Side chain choices for a minibinder against acyl-CoA-binding protein homolog 1

The site on acyl-CoA-binding protein homolog 1 posed a mixed chemical problem. A methionine, a phenylalanine and several leucines lay close to an asparagine, an aspartate and lysines, so a binder had to cover greasy surface while leaving the polar groups either partnered or open to water. The structures and binding changes described here were all computed, and none was measured at the bench.

The target sequence was: MTLSFDDAAATVKTLKTSPSNDELLKLYALFKQGTVGDNTTDKPGMFDLKGKAKWSAWDEKKGLAKDDAQKAYVALVEELIAKYGA

The 68-residue starting binder was: SREMLERIAEAIREAKKSPERWEALKRIFKRIPEERVQRLLYAVMQYAEGDPELKSIVEDFALSVLIQ

Predicted structure:
């Protein structure tokens, strides 16, 4: 019924339409939280717009258990498959 | 220059009105080396600071160039 985490990560690359900025940042954040865990890195420099957005999205997931982050990641990928096709 | 930043901000605002123009402008900016385009778009966002709607549009464009 649901994809495994590894299958979700592979399948998200085959979406027929590129996800929005918010959807891409959520995917990134849940993947990092689910694989690395809590963000303990320093905030990127002021002009690093990309790094700040990614860092902030990951930082917002702090405290979410790795297993729970992986489940949320899979749920998001399945939602995006339904929305965009794969 | 300030005049260049103004022109870029207005081009982004106008591109928001049309998906085709938005994608075309993105393709132009994607040809710029990432470090340079980040500094440029940061400067455009600073120019737009006094106009929250414009700043929001510029920020969305900047992320579209950088993360998509």
């Amino acid at each position: 019924m649901t994809l495994s985490f590894d299958d979700a990560a592979a399948t998200v690359k085959t979406l027929k339409t590129s996800p929005s900025n918010d959807e891409l940042l959520k995917l990134y954040a849940l993947f990092k939280q689910g694989t690395v865990g809590d963000n303990t890195t320093d905030k990127p420099g002021m002009f690093d717009l990309k790094g700040k957005a990614k860092w902030s999205a990951w930082d917002e997931k702090k405290g979410l258990a790795k297993d729970d982050a992986q489940k949320a990641y899979v749920a998001l990928v399945e939602e995006l498959i339904a929305k965009y096709g794969a | 220059s300030r005049e260049m930043l103004e022109r870029i901000a207005e081009a982004i605002r106008e591109a928001k009105k049309s998906p085709e123009r938005w994608e075309a402008l993105k393709r132009i900016f994607k040809r710029i080396p990432e470090e340079r385009v980040q500094r440029l778009l940061y400067a455009v966002m600073q120019y737009a600071e006094g106009d929250p709607e414009l700043k929001s549009i510029v920020e969305d464009f900047a992320l579209s160039v950088l993360i998509q």

In the starting model, binder helix 3 lay against the target's Met46, Phe47 and Asp48, in a loop, and Leu49 and Lys50, in the adjoining helix. Binder helix 4 and the terminal residue reached the target's Asn21, Leu24 and Leu25, as well as Leu49 and Lys50. Each mutant was made from the running best, initially this design, and compared with it. All substitutions were in the binder.

Changing leucine 63 to tyrosine and leucine 66 to tyrosine was expected to weaken the complex greatly. On helix 4, Leu66 had rested against the target's Leu49 and Lys50, while Leu63 had grazed its Asn21, Leu49 and Ala53. The mutant could not be placed reliably on the target. The aromatic rings may have been too bulky, although neither was tested alone.

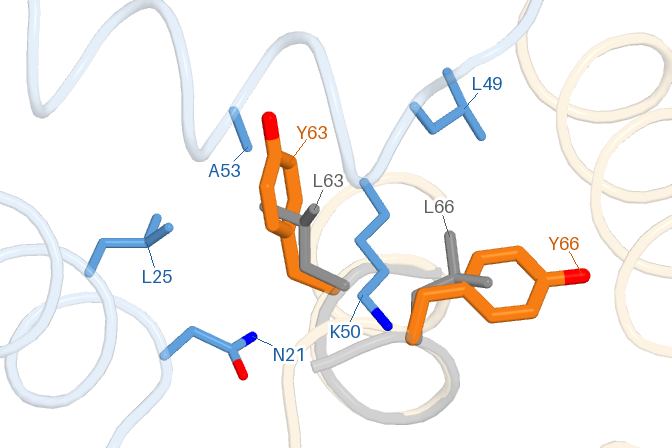
Leucine 63 to tyrosine and leucine 66 to tyrosine are overlaid on the earlier pose, with old side chains gray, new ones orange, and target residues, including Leu49, Lys50 and Ala53, blue. The close-ups each come from a single predicted structure, whose polar contacts are dashed; a bond that most other predictions lack is treated as absent in the text.

Methionine 45 to isoleucine and aspartate 60 to asparagine, applied together, yielded a tighter predicted binder, which became the running best. Ile45, on helix 3, leaned on the target's Leu49 as methionine had. Asn60, on helix 4, kept the hydrogen bond from its backbone to the target's Asn21 but lacked the aspartate's side chain bond. These contacts did not explain the gain, and neither substitution could be given sole credit.

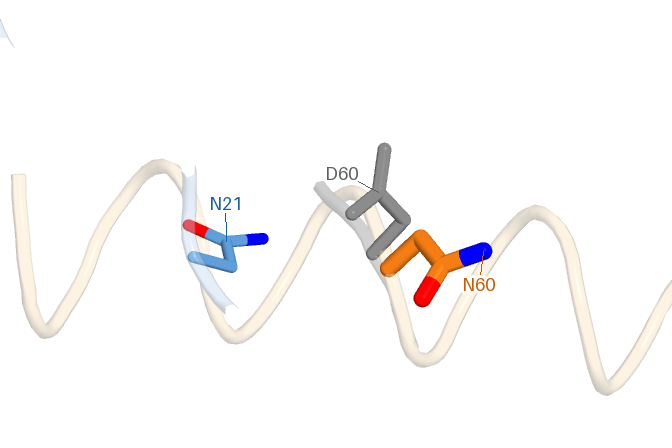
Aspartate 60 to asparagine is shown beside the target's Asn21.

If isoleucine 67 was changed to valine, binding was predicted to drop sharply. Ile67, at the end of helix 4, had nestled against the target's Asn21, Leu24 and Leu25, and with valine no dependable complex emerged. Valine keeps the branching but is one carbon smaller, which suggested that this patch needed the reach of the larger side chain.

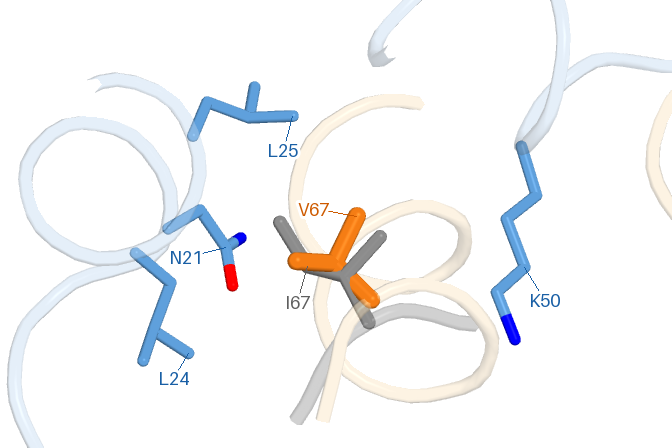
Isoleucine 67 to valine is shown with the target's Asn21, Leu24, Leu25 and Lys50.

For arginine 39 to isoleucine with leucine 63 to serine, the computed result was a large loss relative to the running best. Arg39, on helix 3, had lain against the target's Phe47, and Leu63 had made only glancing contacts. The mutant's position on the target was uncertain. A small polar serine may have left a gap in the hydrophobic face of helix 4, but its effect could not be separated from the isoleucine's.

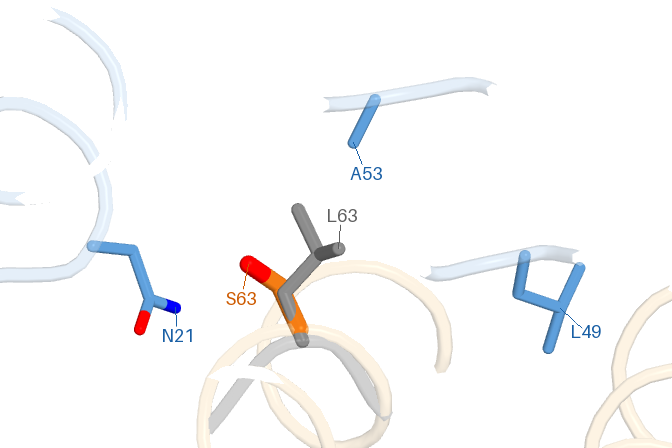
Leucine 63 to serine is overlaid on the earlier pose near the target's Asn21, Leu49 and Ala53.

With serine 56 changed to glutamate, predicted binding was roughly maintained. Neither side chain at this helix 4 position made lasting contact with the target, so the new charge presumably had little to act on. The substitution was not carried forward.

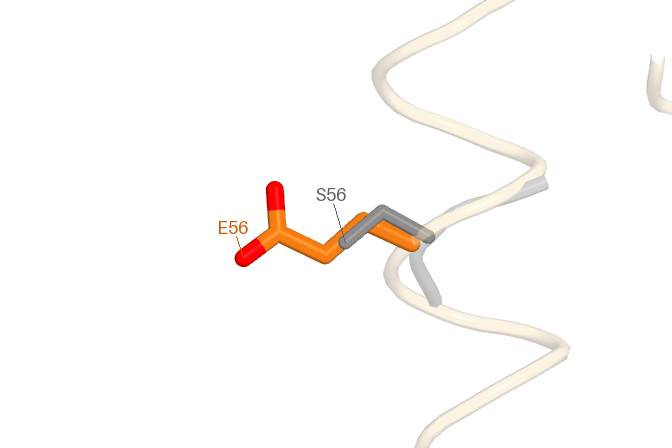
Serine 56 to glutamate is shown with no target residue near enough to draw.

Changing isoleucine 67 to asparagine was expected to make the complex far weaker. Isoleucine's fit against the target's Asn21, Leu24 and Leu25 gave way to a model with no trustworthy binding arrangement. Asparagine is not much smaller, but its amide is costly to take out of water and was probably a poor partner for the leucines.

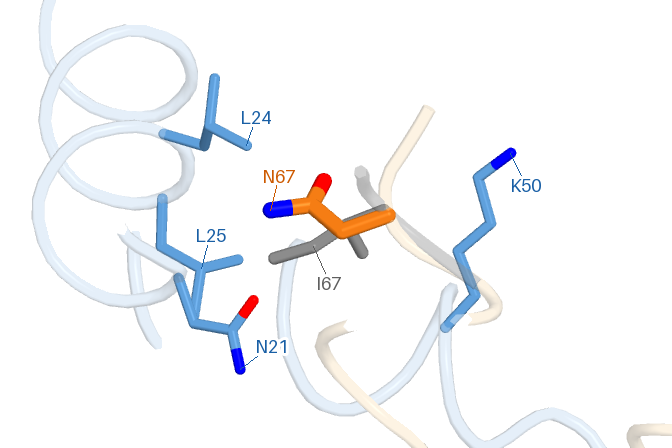
Isoleucine 67 to asparagine is overlaid on the earlier pose beside the target's Asn21, Leu24 and Leu25.

Isoleucine 45 to lysine, combined with asparagine 60 to tyrosine, yielded a much looser binder in the prediction. Lys45 only brushed the target's Leu49, where isoleucine had sat snugly. Tyr60 kept the backbone hydrogen bond to the target's Asn21 and added packing against it. Elsewhere, binder Gln38 gained a hydrogen bond to target Asp48, and binder Leu63 settled against target Ala53. Placing a charge beside Leu49 plausibly cost more than these contacts returned, though the tyrosine may also have contributed.

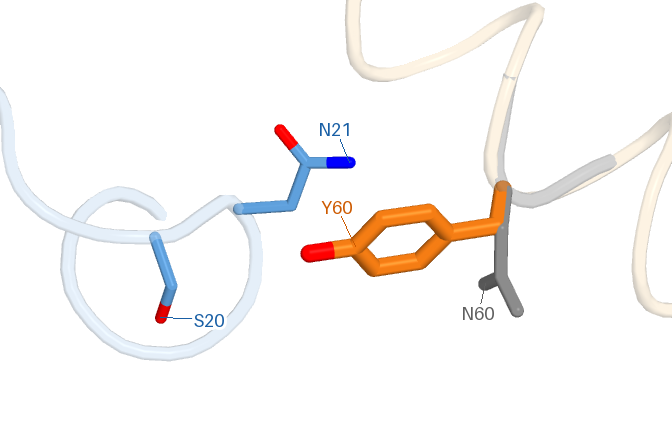
Asparagine 60 to tyrosine is shown with the target's Ser20 and Asn21.

If glutamine 68 was changed to lysine, modelled binding fell steeply. The binder's terminal glutamine had hydrogen bonded to the target's Asn21 and rested on its Leu24. Lysine kept the Leu24 contact but lost the hydrogen bond, and binder Ser64 lost its own bond to Asn21. An amide can both donate and accept hydrogen bonds, whereas lysine's side chain only donates, which may be why this small network came apart.

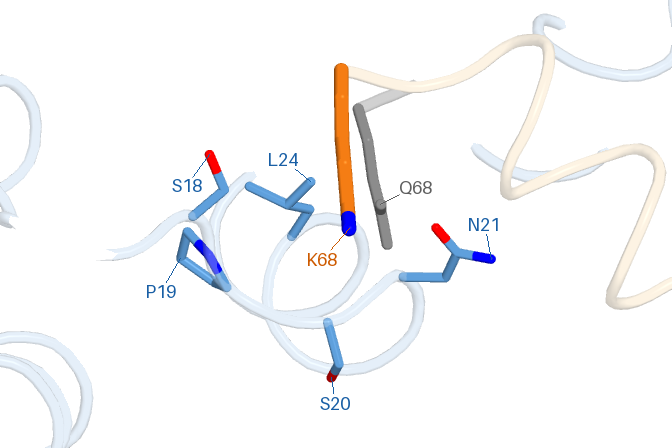
Glutamine 68 to lysine is shown near the target's Pro19, Ser20, Asn21 and Leu24.

The mutant carrying leucine 63 to glutamine and isoleucine 67 to valine showed a heavy loss in computed binding. Leu63 had skimmed the target and Ile67 had covered its Leu24 and Leu25, but the replacements could not be located with confidence. Valine had been very damaging alone, so the result said little about glutamine except that it offered no rescue.

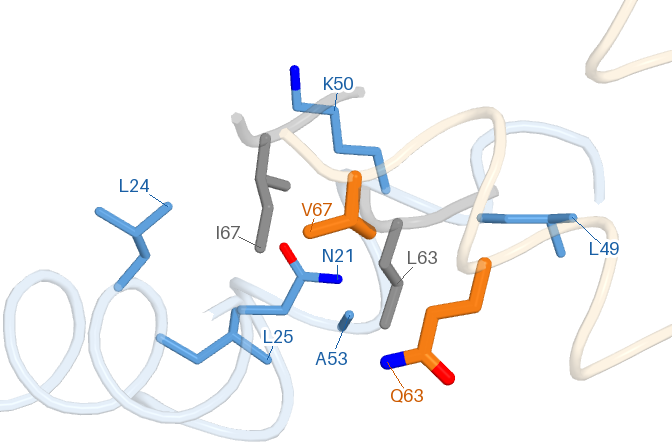
Leucine 63 to glutamine and isoleucine 67 to valine are shown with the target's Asn21, Leu24, Leu25, Leu49 and Ala53.

With asparagine 60 changed to phenylalanine and isoleucine 67 to valine, predicted binding was greatly reduced. The model was too uncertain to show what became of position 60's backbone bond to the target's Asn21, or of the packing at 67. The valine could have accounted for the loss, and an aromatic ring further up the helix did not compensate.

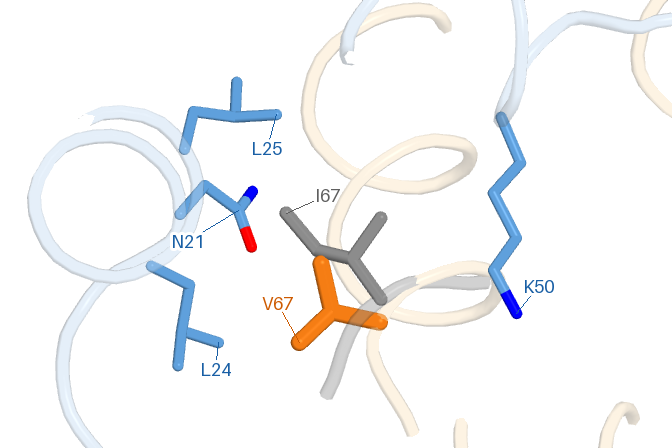
Isoleucine 67 to valine is overlaid on the earlier pose among the target's Asn21, Leu24, Leu25 and Lys50.

Serine 64 to tyrosine together with isoleucine 67 to lysine was expected to weaken the complex severely. Ser64, on helix 4, had hydrogen bonded to the target's Asn21, close to where Ile67 met the target's leucines. No reliable complex was obtained. A large ring could have crowded Asn21, a charge could have been unwelcome against the leucines, or both.

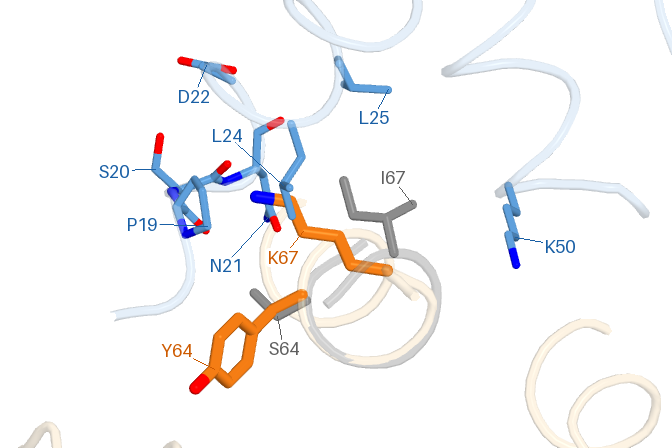
Serine 64 to tyrosine and isoleucine 67 to lysine are overlaid on the earlier pose near the target's Asn21, Asp22, Leu24 and Leu25.

Leucine 63 to methionine and leucine 66 to alanine, applied to the running best, yielded a far looser predicted binder. It had no well-defined position on the target. Alanine was probably too short to replace Leu66 against the target's Leu49 and Lys50, though a more flexible methionine at the lightly engaged position 63 may have added to the loss.

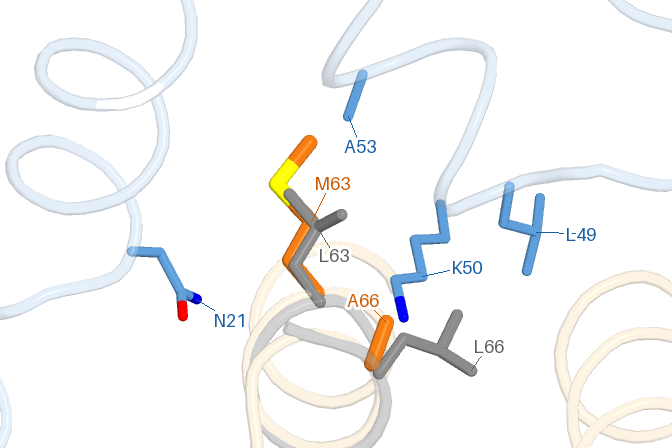
Leucine 63 to methionine and leucine 66 to alanine are overlaid on the earlier pose with the target's Asn21, Leu49, Lys50 and Ala53.

If leucine 41 was changed to tyrosine and leucine 66 to lysine, binding was computed to go far down. Leu41, on helix 3, had scarcely reached the target's Leu49, whereas Leu66 had lain against both Leu49 and Lys50. The new contacts could not be trusted. Lysine at 66 would have put a positive charge near the target's own lysine, a plausible penalty, but the tyrosine's share remained unknown.

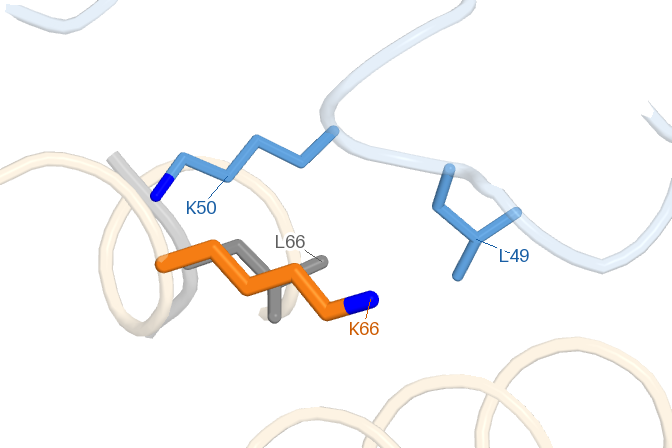
Leucine 66 to lysine is overlaid on the earlier pose beside the target's Leu49 and Lys50.

For arginine 39 to valine with alanine 43 to histidine, the result was a gain in predicted binding, and both helix 3 substitutions joined the running best. Val39 sat against the target's Phe47 as arginine had, and His43 lightly touched that residue, where alanine had made no lasting contact. A compact hydrocarbon may have suited the ring better than a long charged chain, or histidine may have helped cover it.

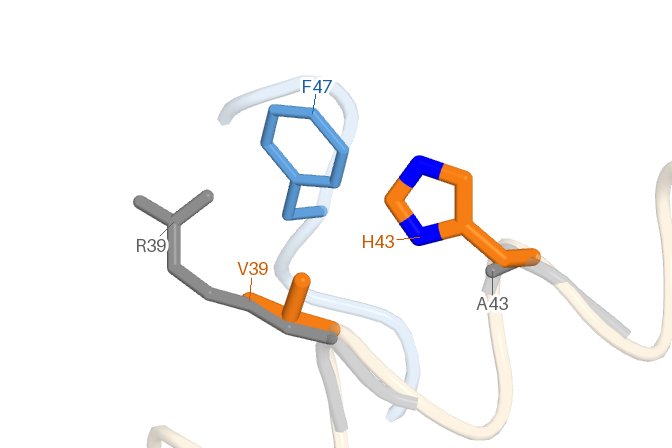
Arginine 39 to valine and alanine 43 to histidine are shown with the target's Phe47.

With tyrosine 42 changed to isoleucine and asparagine 60 to threonine, modelled binding was sharply reduced. Tyr42, on helix 3, had spanned the target's Met46, Phe47 and Leu49, and isoleucine no longer reached Met46. Thr60 kept the backbone bond to target Asn21, but binder Ser64 lost its bond to that residue and binder Val39 came away from Phe47. The broad ring may have helped seat the whole binder, although threonine could also have disturbed helix 4.

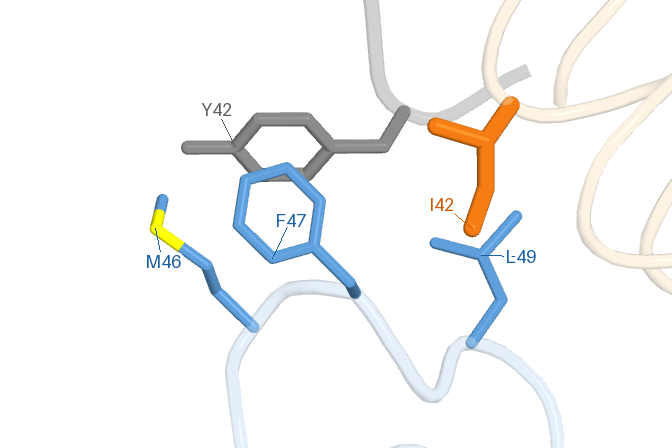
Tyrosine 42 to isoleucine is shown with the target's Met46, Phe47 and Leu49.

Changing isoleucine 67 to leucine was expected to strengthen the complex, and this mutant became the running best. In the preceding design, Ile67 had contacted the target's Leu24 and Leu25. Leucine gave up Leu24, kept Leu25, and reached the target's Asn21, Lys50 and Lys54, while binder Leu63 closed onto target Ala53. Leucine has the same atoms but branches further from the backbone, so the benefit probably came from shape, perhaps aided by its greater preference for helices.

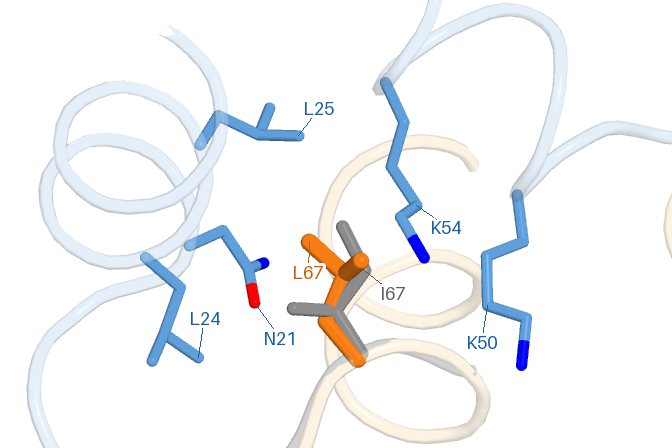
Isoleucine 67 to leucine is shown with the target's Asn21, Leu24, Leu25, Lys50 and Lys54.

Glutamate 6 to arginine with asparagine 60 to aspartate yielded a binder predicted to be about equivalent to the running best, and neither substitution was kept. Position 6, on helix 1, had no steady contact with the target before or after. In this background Asn60 bonded to the target's Asn21 through both backbone and side chain, and aspartate did likewise. This hinted that Ile45 had mattered more than Asn60 in their earlier joint gain, without proving it.

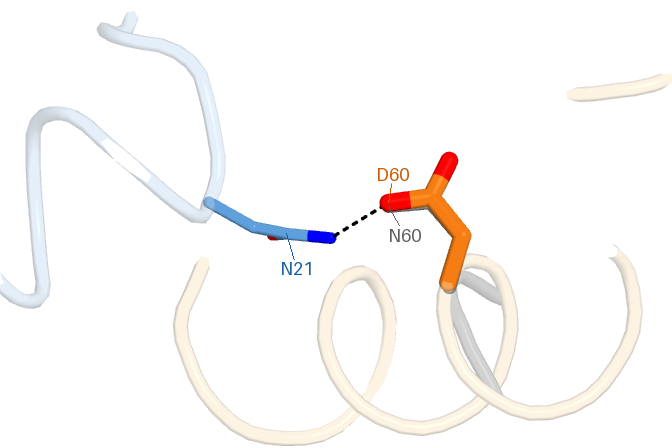
Asparagine 60 to aspartate is shown beside the target's Asn21.

If glutamate 34 was changed to glutamine and isoleucine 45 to valine, predicted binding went down. Glu34, on helix 3, had formed a salt bridge with the target's Lys50, which neutral glutamine only grazed. The shorter Val45 lost steady contact with the target's Leu49. Either missing interaction could have explained the decline, and the running best stayed as it was.

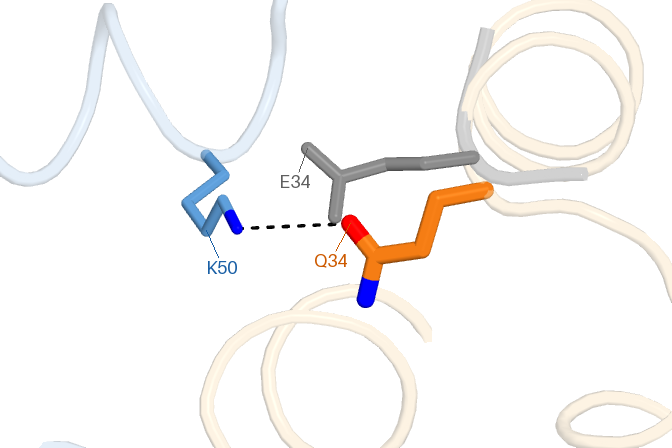
Glutamate 34 to glutamine is shown beside the target's Lys50.

The best design of the series carried methionine 45 to isoleucine, aspartate 60 to asparagine, arginine 39 to valine, alanine 43 to histidine and isoleucine 67 to leucine. Its predicted binding ranked far above the start, and its interface was modelled with confidence.

Its sequence was: SREMLERIAEAIREAKKSPERWEALKRIFKRIPEERVQVLLYHVIQYAEGDPELKSIVENFALSVLLQ

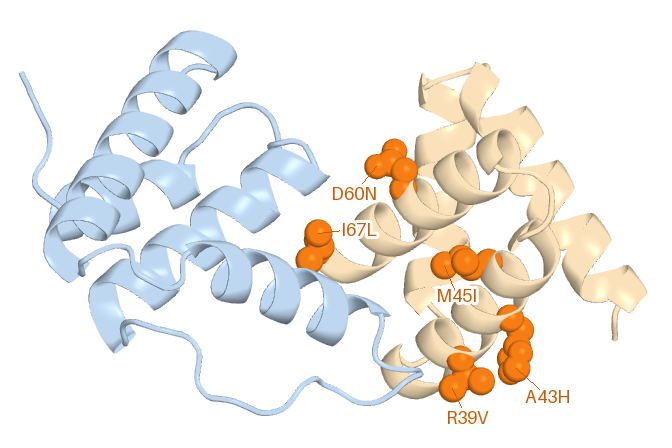
The whole final complex is shown with the target pale blue, the binder pale orange, and side chains that differ from the start as orange spheres.

On binder helix 3, the predictions favored hydrophobic cover for the target's Met46, Phe47 and Leu49: a broad tyrosine at 42, isoleucine at 45, and valine at 39 accompanied by histidine at 43. Beside these, the favored design had Glu34 paired with the target's Lys50, and Gln38 hydrogen bonded to the target's backbone at Leu49 and Lys50. Around the target's Asn21, the predictions favored hydrogen bonding partners, namely asparagine or aspartate at binder position 60, serine at 64 and glutamine at 68.

On helix 4 they favored leucines at 63, 66 and 67. The evidence was cleanest at 67, where leucine outranked isoleucine and both valine and asparagine fell far behind, while the preferences at 63 and 66 rested on paired substitutions. With the same caution about pairs, the predictions argued against shrinking the hydrophobic side chains at 42, 45, 63 and 66, putting tyrosines at 63, 64 and 66, or introducing lysine at 45, 66, 67 or 68.